The target is a DUF1016 N-terminal domain-containing protein from Segatella hominis, possibly just one domain of it.

Target sequence: MSEDLKERYPKMGVSSRQLWNIKKFYERYAGHDEKVLRSVALLPWSHNLLLLSKGLNDEATLYYAQETVTKGWNRDLLLNAIKLKI

The site is mostly helical, with aliphatic and aromatic side chains alongside polar and charged ones. The binder is a helical minibinder of 94 residues.

Starting binder sequence: MSLREYAEELQERVEKEKKILREFLKKNGSGYDWILDAFEDIEKHAETSPSEAFDKIERVLDKLAEKGVSPEVKQFAIRIFFLIIILAILAFFS

Binder helix 3 lies against the target's Ser15, Leu19, Ile22, Lys23 and Tyr26. Helix 4 covers a patch that includes target Phe25, Leu37, Ala41 and Trp45, while the binder's N-terminal end meets target Arg38.

All structures and binding outcomes here are computed, not measured. Each variant is made from the running best, initially the starting design, and its replacements are carried forward only where stated.

## Variant 1: Y6E+F93L

Binder Tyr6, in helix 1, rests against target Arg38, and binder Phe93, in helix 4, against target Glu34. For Y6E+F93L, the predicted outcome is a loss of affinity. The model cannot place this variant reliably, so its contacts are unknown. Removing two aromatic rings may cost packing surface.

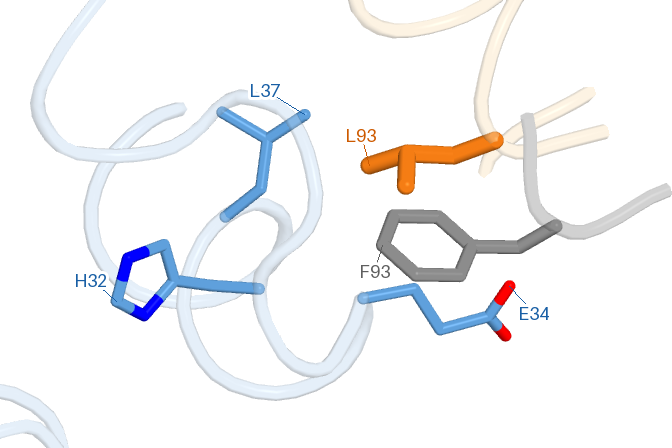
F93L is shown with the old side chain in gray, the new one in orange and target His32, Glu34 and Leu37 in blue. Only one of the repeated predictions is pictured each time, with dashes for its possible hydrogen bonds; a bond that most other predictions lack is treated as absent in the text.

## Variant 2: F54M

Phe54, in binder helix 3, contacts target Ile22, Lys23 and Tyr26. In short, F54M is expected to bind worse. No dependable bound arrangement emerges. Methionine is hydrophobic too, which suggests that the flat, rigid shape of the ring matters.

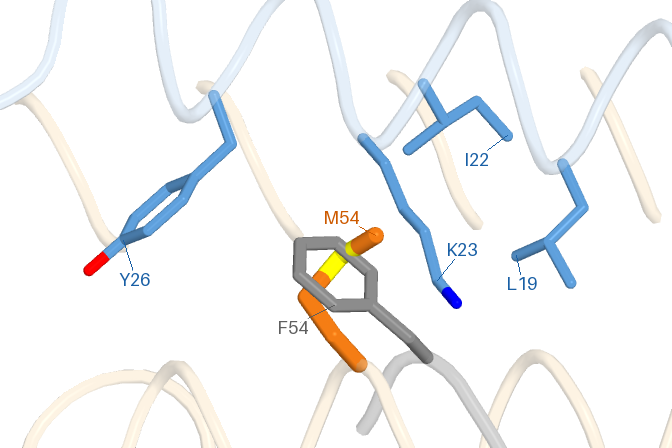
F54M is shown with target Leu19, Ile22, Lys23 and Tyr26.

## Variant 3: L3F+I86N

Binder Leu3, in helix 1, only grazes target Glu34 and Arg38, while binder Ile86, in helix 4, sits against target Phe25 and Ala41. With L3F+I86N, affinity is predicted to decrease. The binding geometry is uncertain. A polar amide on a nonpolar patch is a plausible cause, but the bulkier ring at position 3 could also contribute.

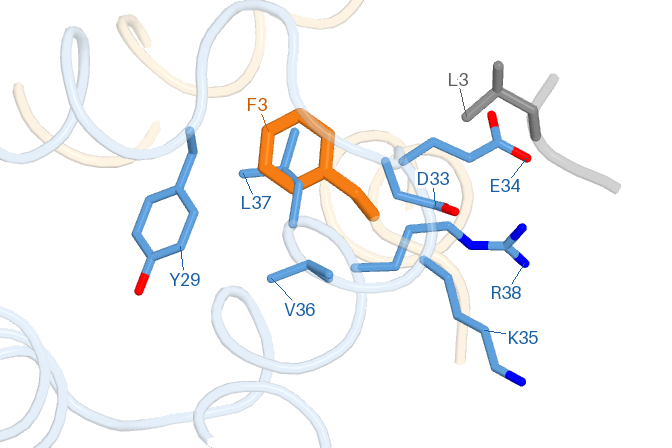
L3F is overlaid on the earlier design's pose, near target residues including Glu34, Leu37 and Arg38.

## Variant 4: I57N

Ile57, in binder helix 3, leans on target Leu19. Modeling suggests that I57N loosens binding relative to the running best. It gives no trustworthy position for the asparagine, which would presumably shed water beside a leucine that offers no side-chain hydrogen bond in return.

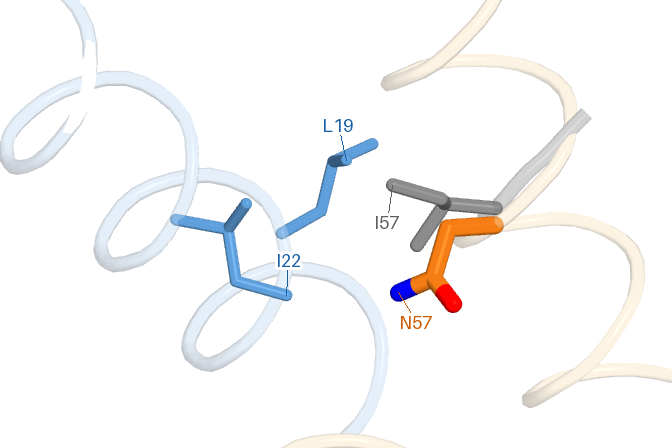
I57N is overlaid on the earlier design's pose beside target Leu19 and Ile22.

## Variant 5: P50D+E58D

In binder helix 3, Pro50 touches target Tyr26 and Glu58 touches target Leu19. The P50D+E58D variant is expected to bind more weakly than the running best. Its contacts remain unresolved. Aspartate offers little nonpolar surface and tends to suit the middle of a helix less well than glutamate, though neither replacement can be singled out.

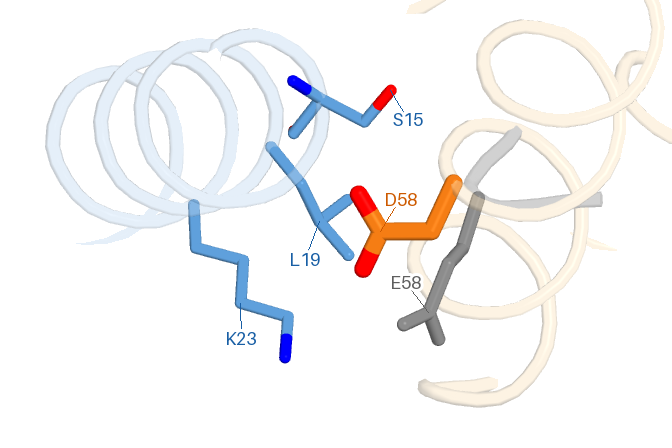
E58D is overlaid on the earlier design's pose with target Ser15, Leu19 and Lys23.

## Variant 6: F54I+F92E

Binder Phe54 lies against target Ile22, Lys23 and Tyr26, and Phe92, in binder helix 4, just brushes that same tyrosine. F54I+F92E is a predicted loss for binding. The variant does not dock convincingly. Losing either ring near the tyrosine, or adding a charge, could be responsible.

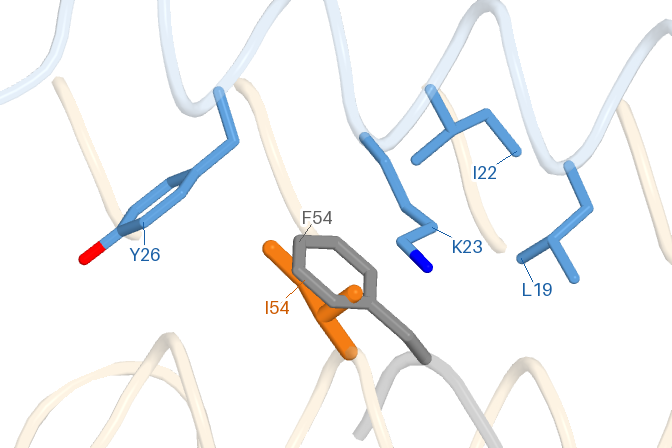
F54I is shown among target Leu19, Ile22, Lys23 and Tyr26.

## Variant 7: Y6E

Binder Tyr6, which contacts target Arg38, is now replaced on its own. The predicted outcome for Y6E is reduced affinity. Glutamate might seem a natural partner for arginine, but there is no reliable structure to support a salt bridge. The position probably benefits more from packing surface than from opposite charge.

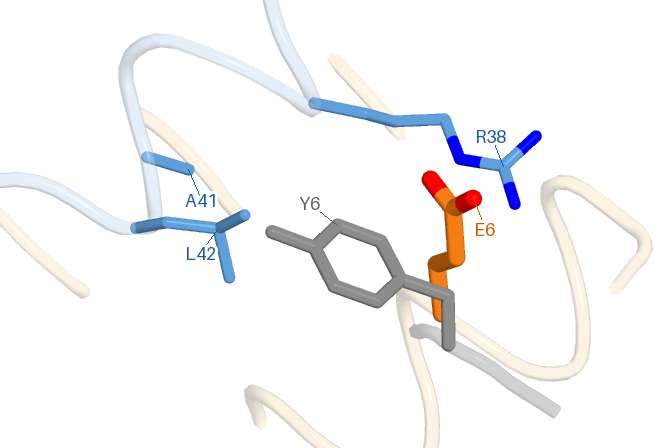
Y6E is overlaid on the earlier design's pose with target Arg38, Ala41 and Leu42.

## Variant 8: F82G

Phe82, in binder helix 4, meets the rings of target Phe25 and Trp45. Put briefly, the prediction for F82G is worse binding. Where the variant sits is unclear. Glycine removes the whole side chain and favors helices poorly, so both packing and folding may suffer.

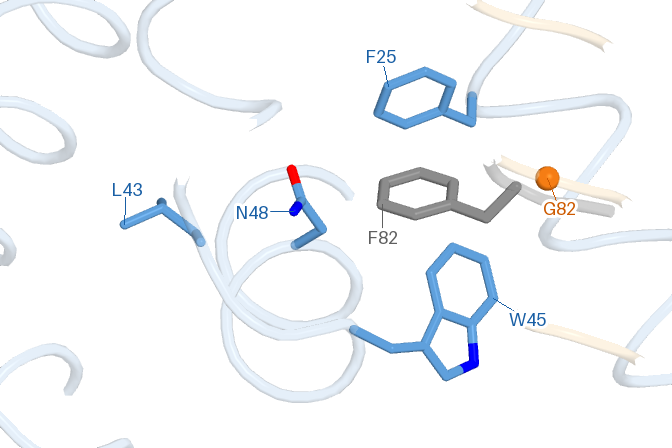
F82G is overlaid on the earlier design's pose with target Phe25, Leu43, Trp45 and Asn48.

## Variant 9: F54Y+F82I

Binder Phe54 touches target Ile22, Lys23 and Tyr26, and binder Phe82 touches target Phe25 and Trp45. With F54Y+F82I, affinity is expected to fall. The modeled complex is too uncertain to interpret. The added hydroxyl may be hard to accommodate, or isoleucine may cover the target's rings less well.

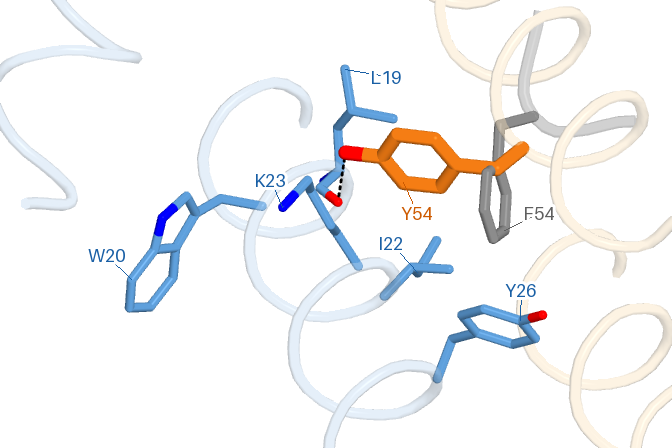
F54Y is shown with target Leu19, Trp20, Ile22, Lys23 and Tyr26.

## Variant 10: L3I

Binder Leu3 makes only glancing contact with target Glu34 and Arg38. The model suggests that L3I weakens binding relative to the running best. No firm placement results, and such light contacts do not explain the loss. Isoleucine's branch next to the backbone may fit the start of helix 1 less well.

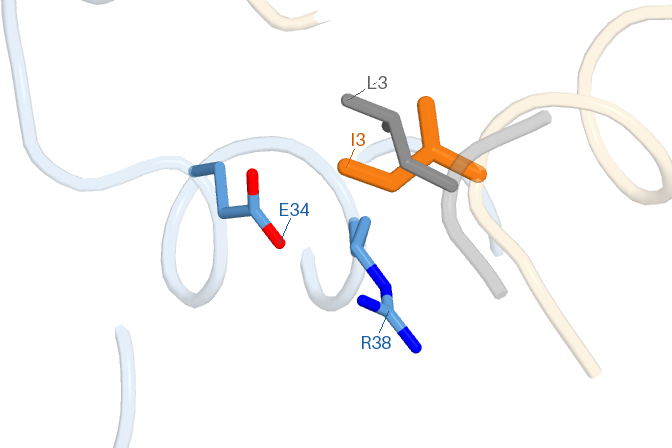
L3I is shown beside target Glu34 and Arg38.

## Variant 11: E58I

Binder Glu58 lies against target Leu19. The E58I variant is predicted to show weaker binding than the running best. A hydrophobic residue beside leucine looks sensible, yet no credible complex appears. Since aspartate also features in a losing variant, glutamate's reach or helix preference may matter.

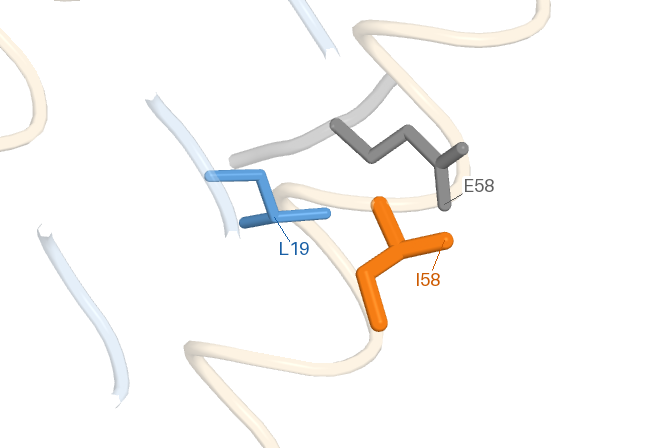
E58I is shown beside target Leu19.

## Variant 12: E5R+Y6L

In binder helix 1, Glu5 has no lasting contact with the target, and Tyr6 rests on target Arg38. E5R+Y6L is a large predicted gain for binding, and both replacements enter the running best.

Binder Leu6 keeps the contact with target Arg38 and adds target Ala41 and Leu42. Nearby, binder Met1 now reaches target Leu42, and binder Leu10 reaches target Ala41 and Leu42. Leucine plausibly lets helix 1 settle onto this nonpolar patch better than bulky tyrosine or charged glutamate does. Binder Arg5 makes no steady target contact but could act through charge or helix stability, so the credit belongs to the pair.

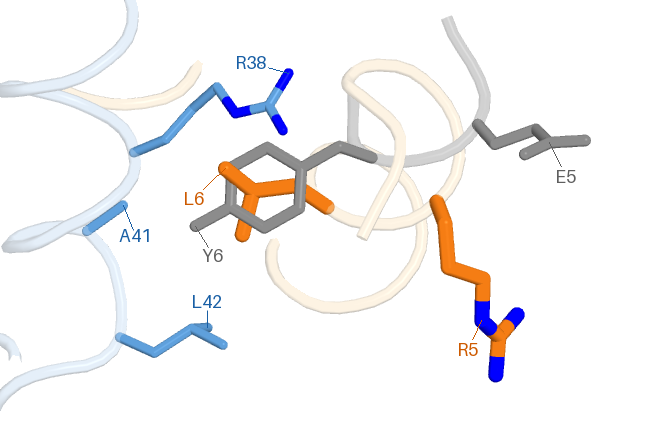
Y6L and E5R are shown with target Arg38, Ala41 and Leu42.

## Variant 13: E58M+I89Q

Binder Glu58 touches target Leu19, while Ile89, in binder helix 4, nestles among target Phe25, Tyr26, Tyr29, Ala30 and Leu37. For E58M+I89Q, the predicted outcome is a large loss of affinity. The new contacts cannot be assigned. Burying an amide in that hydrophobic pocket is probably costly, although E58I shows that changing position 58 alone can also hurt.

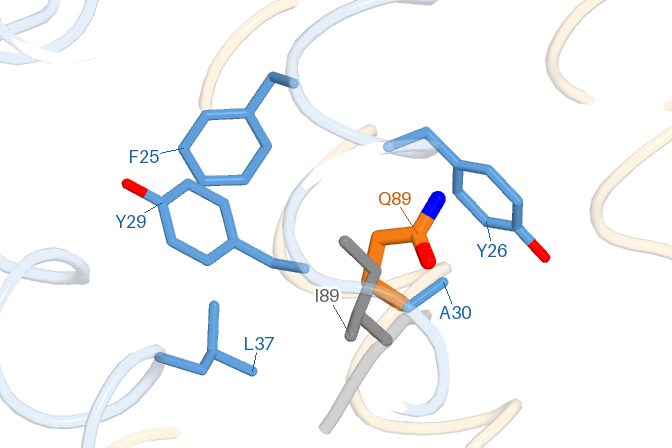
I89Q is overlaid on the earlier design's pose with target Phe25, Tyr26, Tyr29, Ala30 and Leu37.

## Variant 14: L3M+F93Q

In the running best, binder Leu3 sits against target Glu34 and Arg38, and binder Phe93 against target His32, Glu34 and Leu37. In short, L3M+F93Q is expected to bind much worse.

Binder Met3 keeps the same partners. Binder Gln93 still touches target Glu34 and hydrogen-bonds to the backbone of target Tyr29 and His32, but the ring's packing against target His32 and Leu37 is gone. Binder Phe54 also loses a contact with target Leu19. The new hydrogen bonds apparently do not repay the lost packing, though L3M may share the blame.

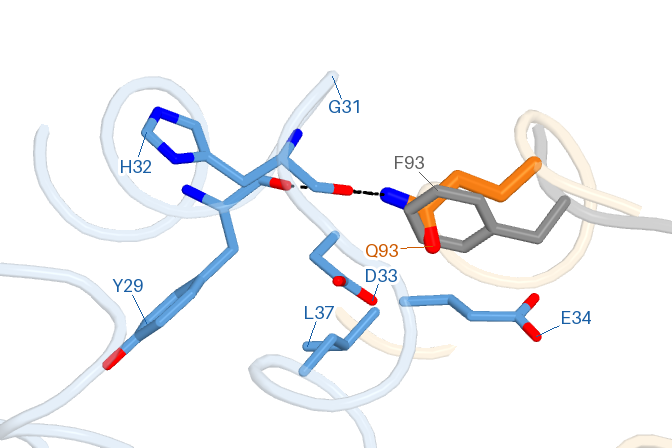
F93Q is shown with target residues including Tyr29, His32, Glu34 and Leu37.

## Variant 15: F54I

Binder Phe54 spans target Leu19, Ile22, Lys23 and Tyr26 in the running best. With F54I alone, affinity is predicted to drop sharply.

Isoleucine retains only target Lys23 and Tyr26. Binder Leu61 picks up target Leu19, but binder Ile57, Ile85 and Ile89 lose target Leu19, Ile22 and Ala30, respectively. The ring therefore seems to help seat both helix 3 and helix 4.

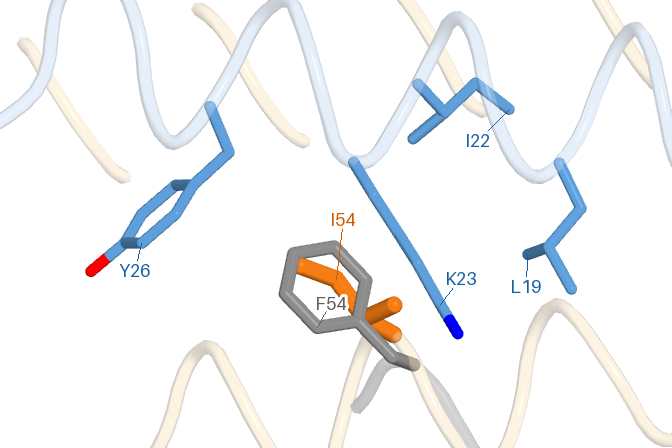
F54I is shown with target Leu19, Ile22, Lys23 and Tyr26.

## Variant 16: F54Q

Glutamine now replaces binder Phe54, the neighbor of target Leu19, Ile22, Lys23 and Tyr26. Modeling suggests that F54Q greatly loosens binding relative to the running best. The variant finds no well-defined orientation. As with the other replacements here, the likely problem is a poorer match to a surface that suits a flat, nonpolar ring.

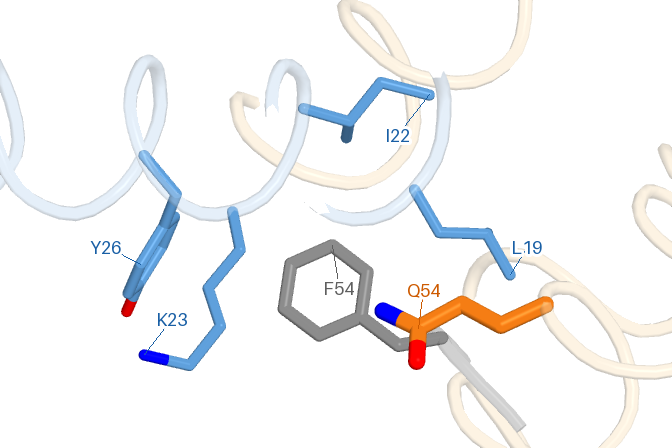
F54Q is shown with target Leu19, Ile22, Lys23 and Tyr26.

## Variant 17: I86L

Ile86, in binder helix 4, contacts target Phe25 and Ala41. The I86L variant is expected to bind more strongly than the running best, and takes its place. Leucine keeps both partners and adds target Leu37. Moving the branch farther from the backbone probably improves the fit while preserving the nonpolar character that asparagine lacks.

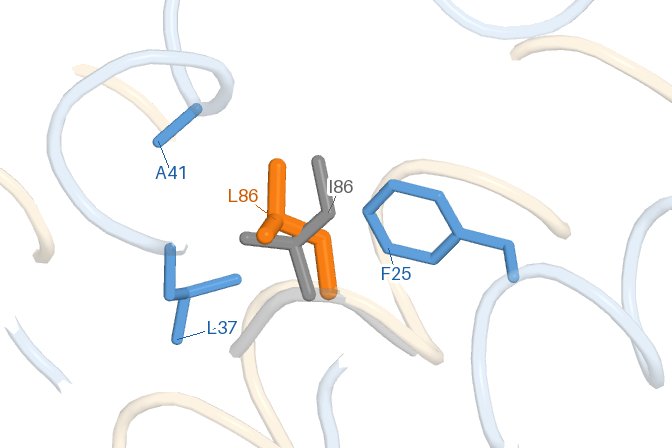
I86L is shown with target Phe25, Leu37 and Ala41.

## The best design and what the target favors

The overall best carries E5R+Y6L+I86L. It is predicted to bind far better than the starting design, and its interface is modeled with confidence.

Final binder sequence: MSLRRLAEELQERVEKEKKILREFLKKNGSGYDWILDAFEDIEKHAETSPSEAFDKIERVLDKLAEKGVSPEVKQFAIRIFFLIILLAILAFFS

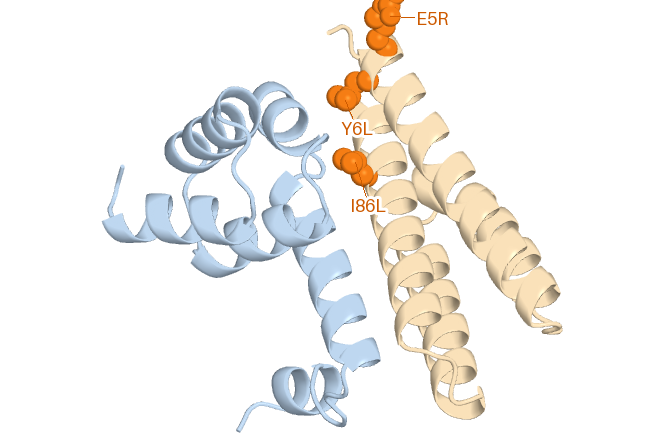
The whole final complex shows the target in pale blue, the binder in pale orange and side chains that differ from the start as orange spheres.

The predictions favor a closely fitted hydrophobic face across three binder helices. On helix 3, the clearest preference is for Phe54 against target Ile22, Lys23 and Tyr26: methionine, isoleucine and glutamine each fare worse alone, as does tyrosine in a pair. Binder Ile57 and Glu58 are worth keeping beside target Leu19.

On helix 4, they favor an aromatic ring at binder position 82 against target Phe25 and Trp45, and leucine at 86 against target Phe25, Leu37 and Ala41. Binder Ile89 and Phe93 also appear to need their nonpolar bulk, although that evidence comes from paired replacements.

On helix 1, they favor binder Leu3, together with Leu6 facing target Arg38, Ala41 and Leu42, the latter tested only alongside binder Arg5. In the final model, binder Met1, Glu9 and Arg13 also gather around target Leu42, with the arginine hydrogen-bonding to its backbone.

The predictions argue against polar side chains on the nonpolar patches, against shrinking the rings at binder positions 54 and 82, and against trading packing for a possible salt bridge or hydrogen bond. Hydrophobicity alone is not enough either: at binder positions 3 and 86, the models prefer leucine to its isomer isoleucine.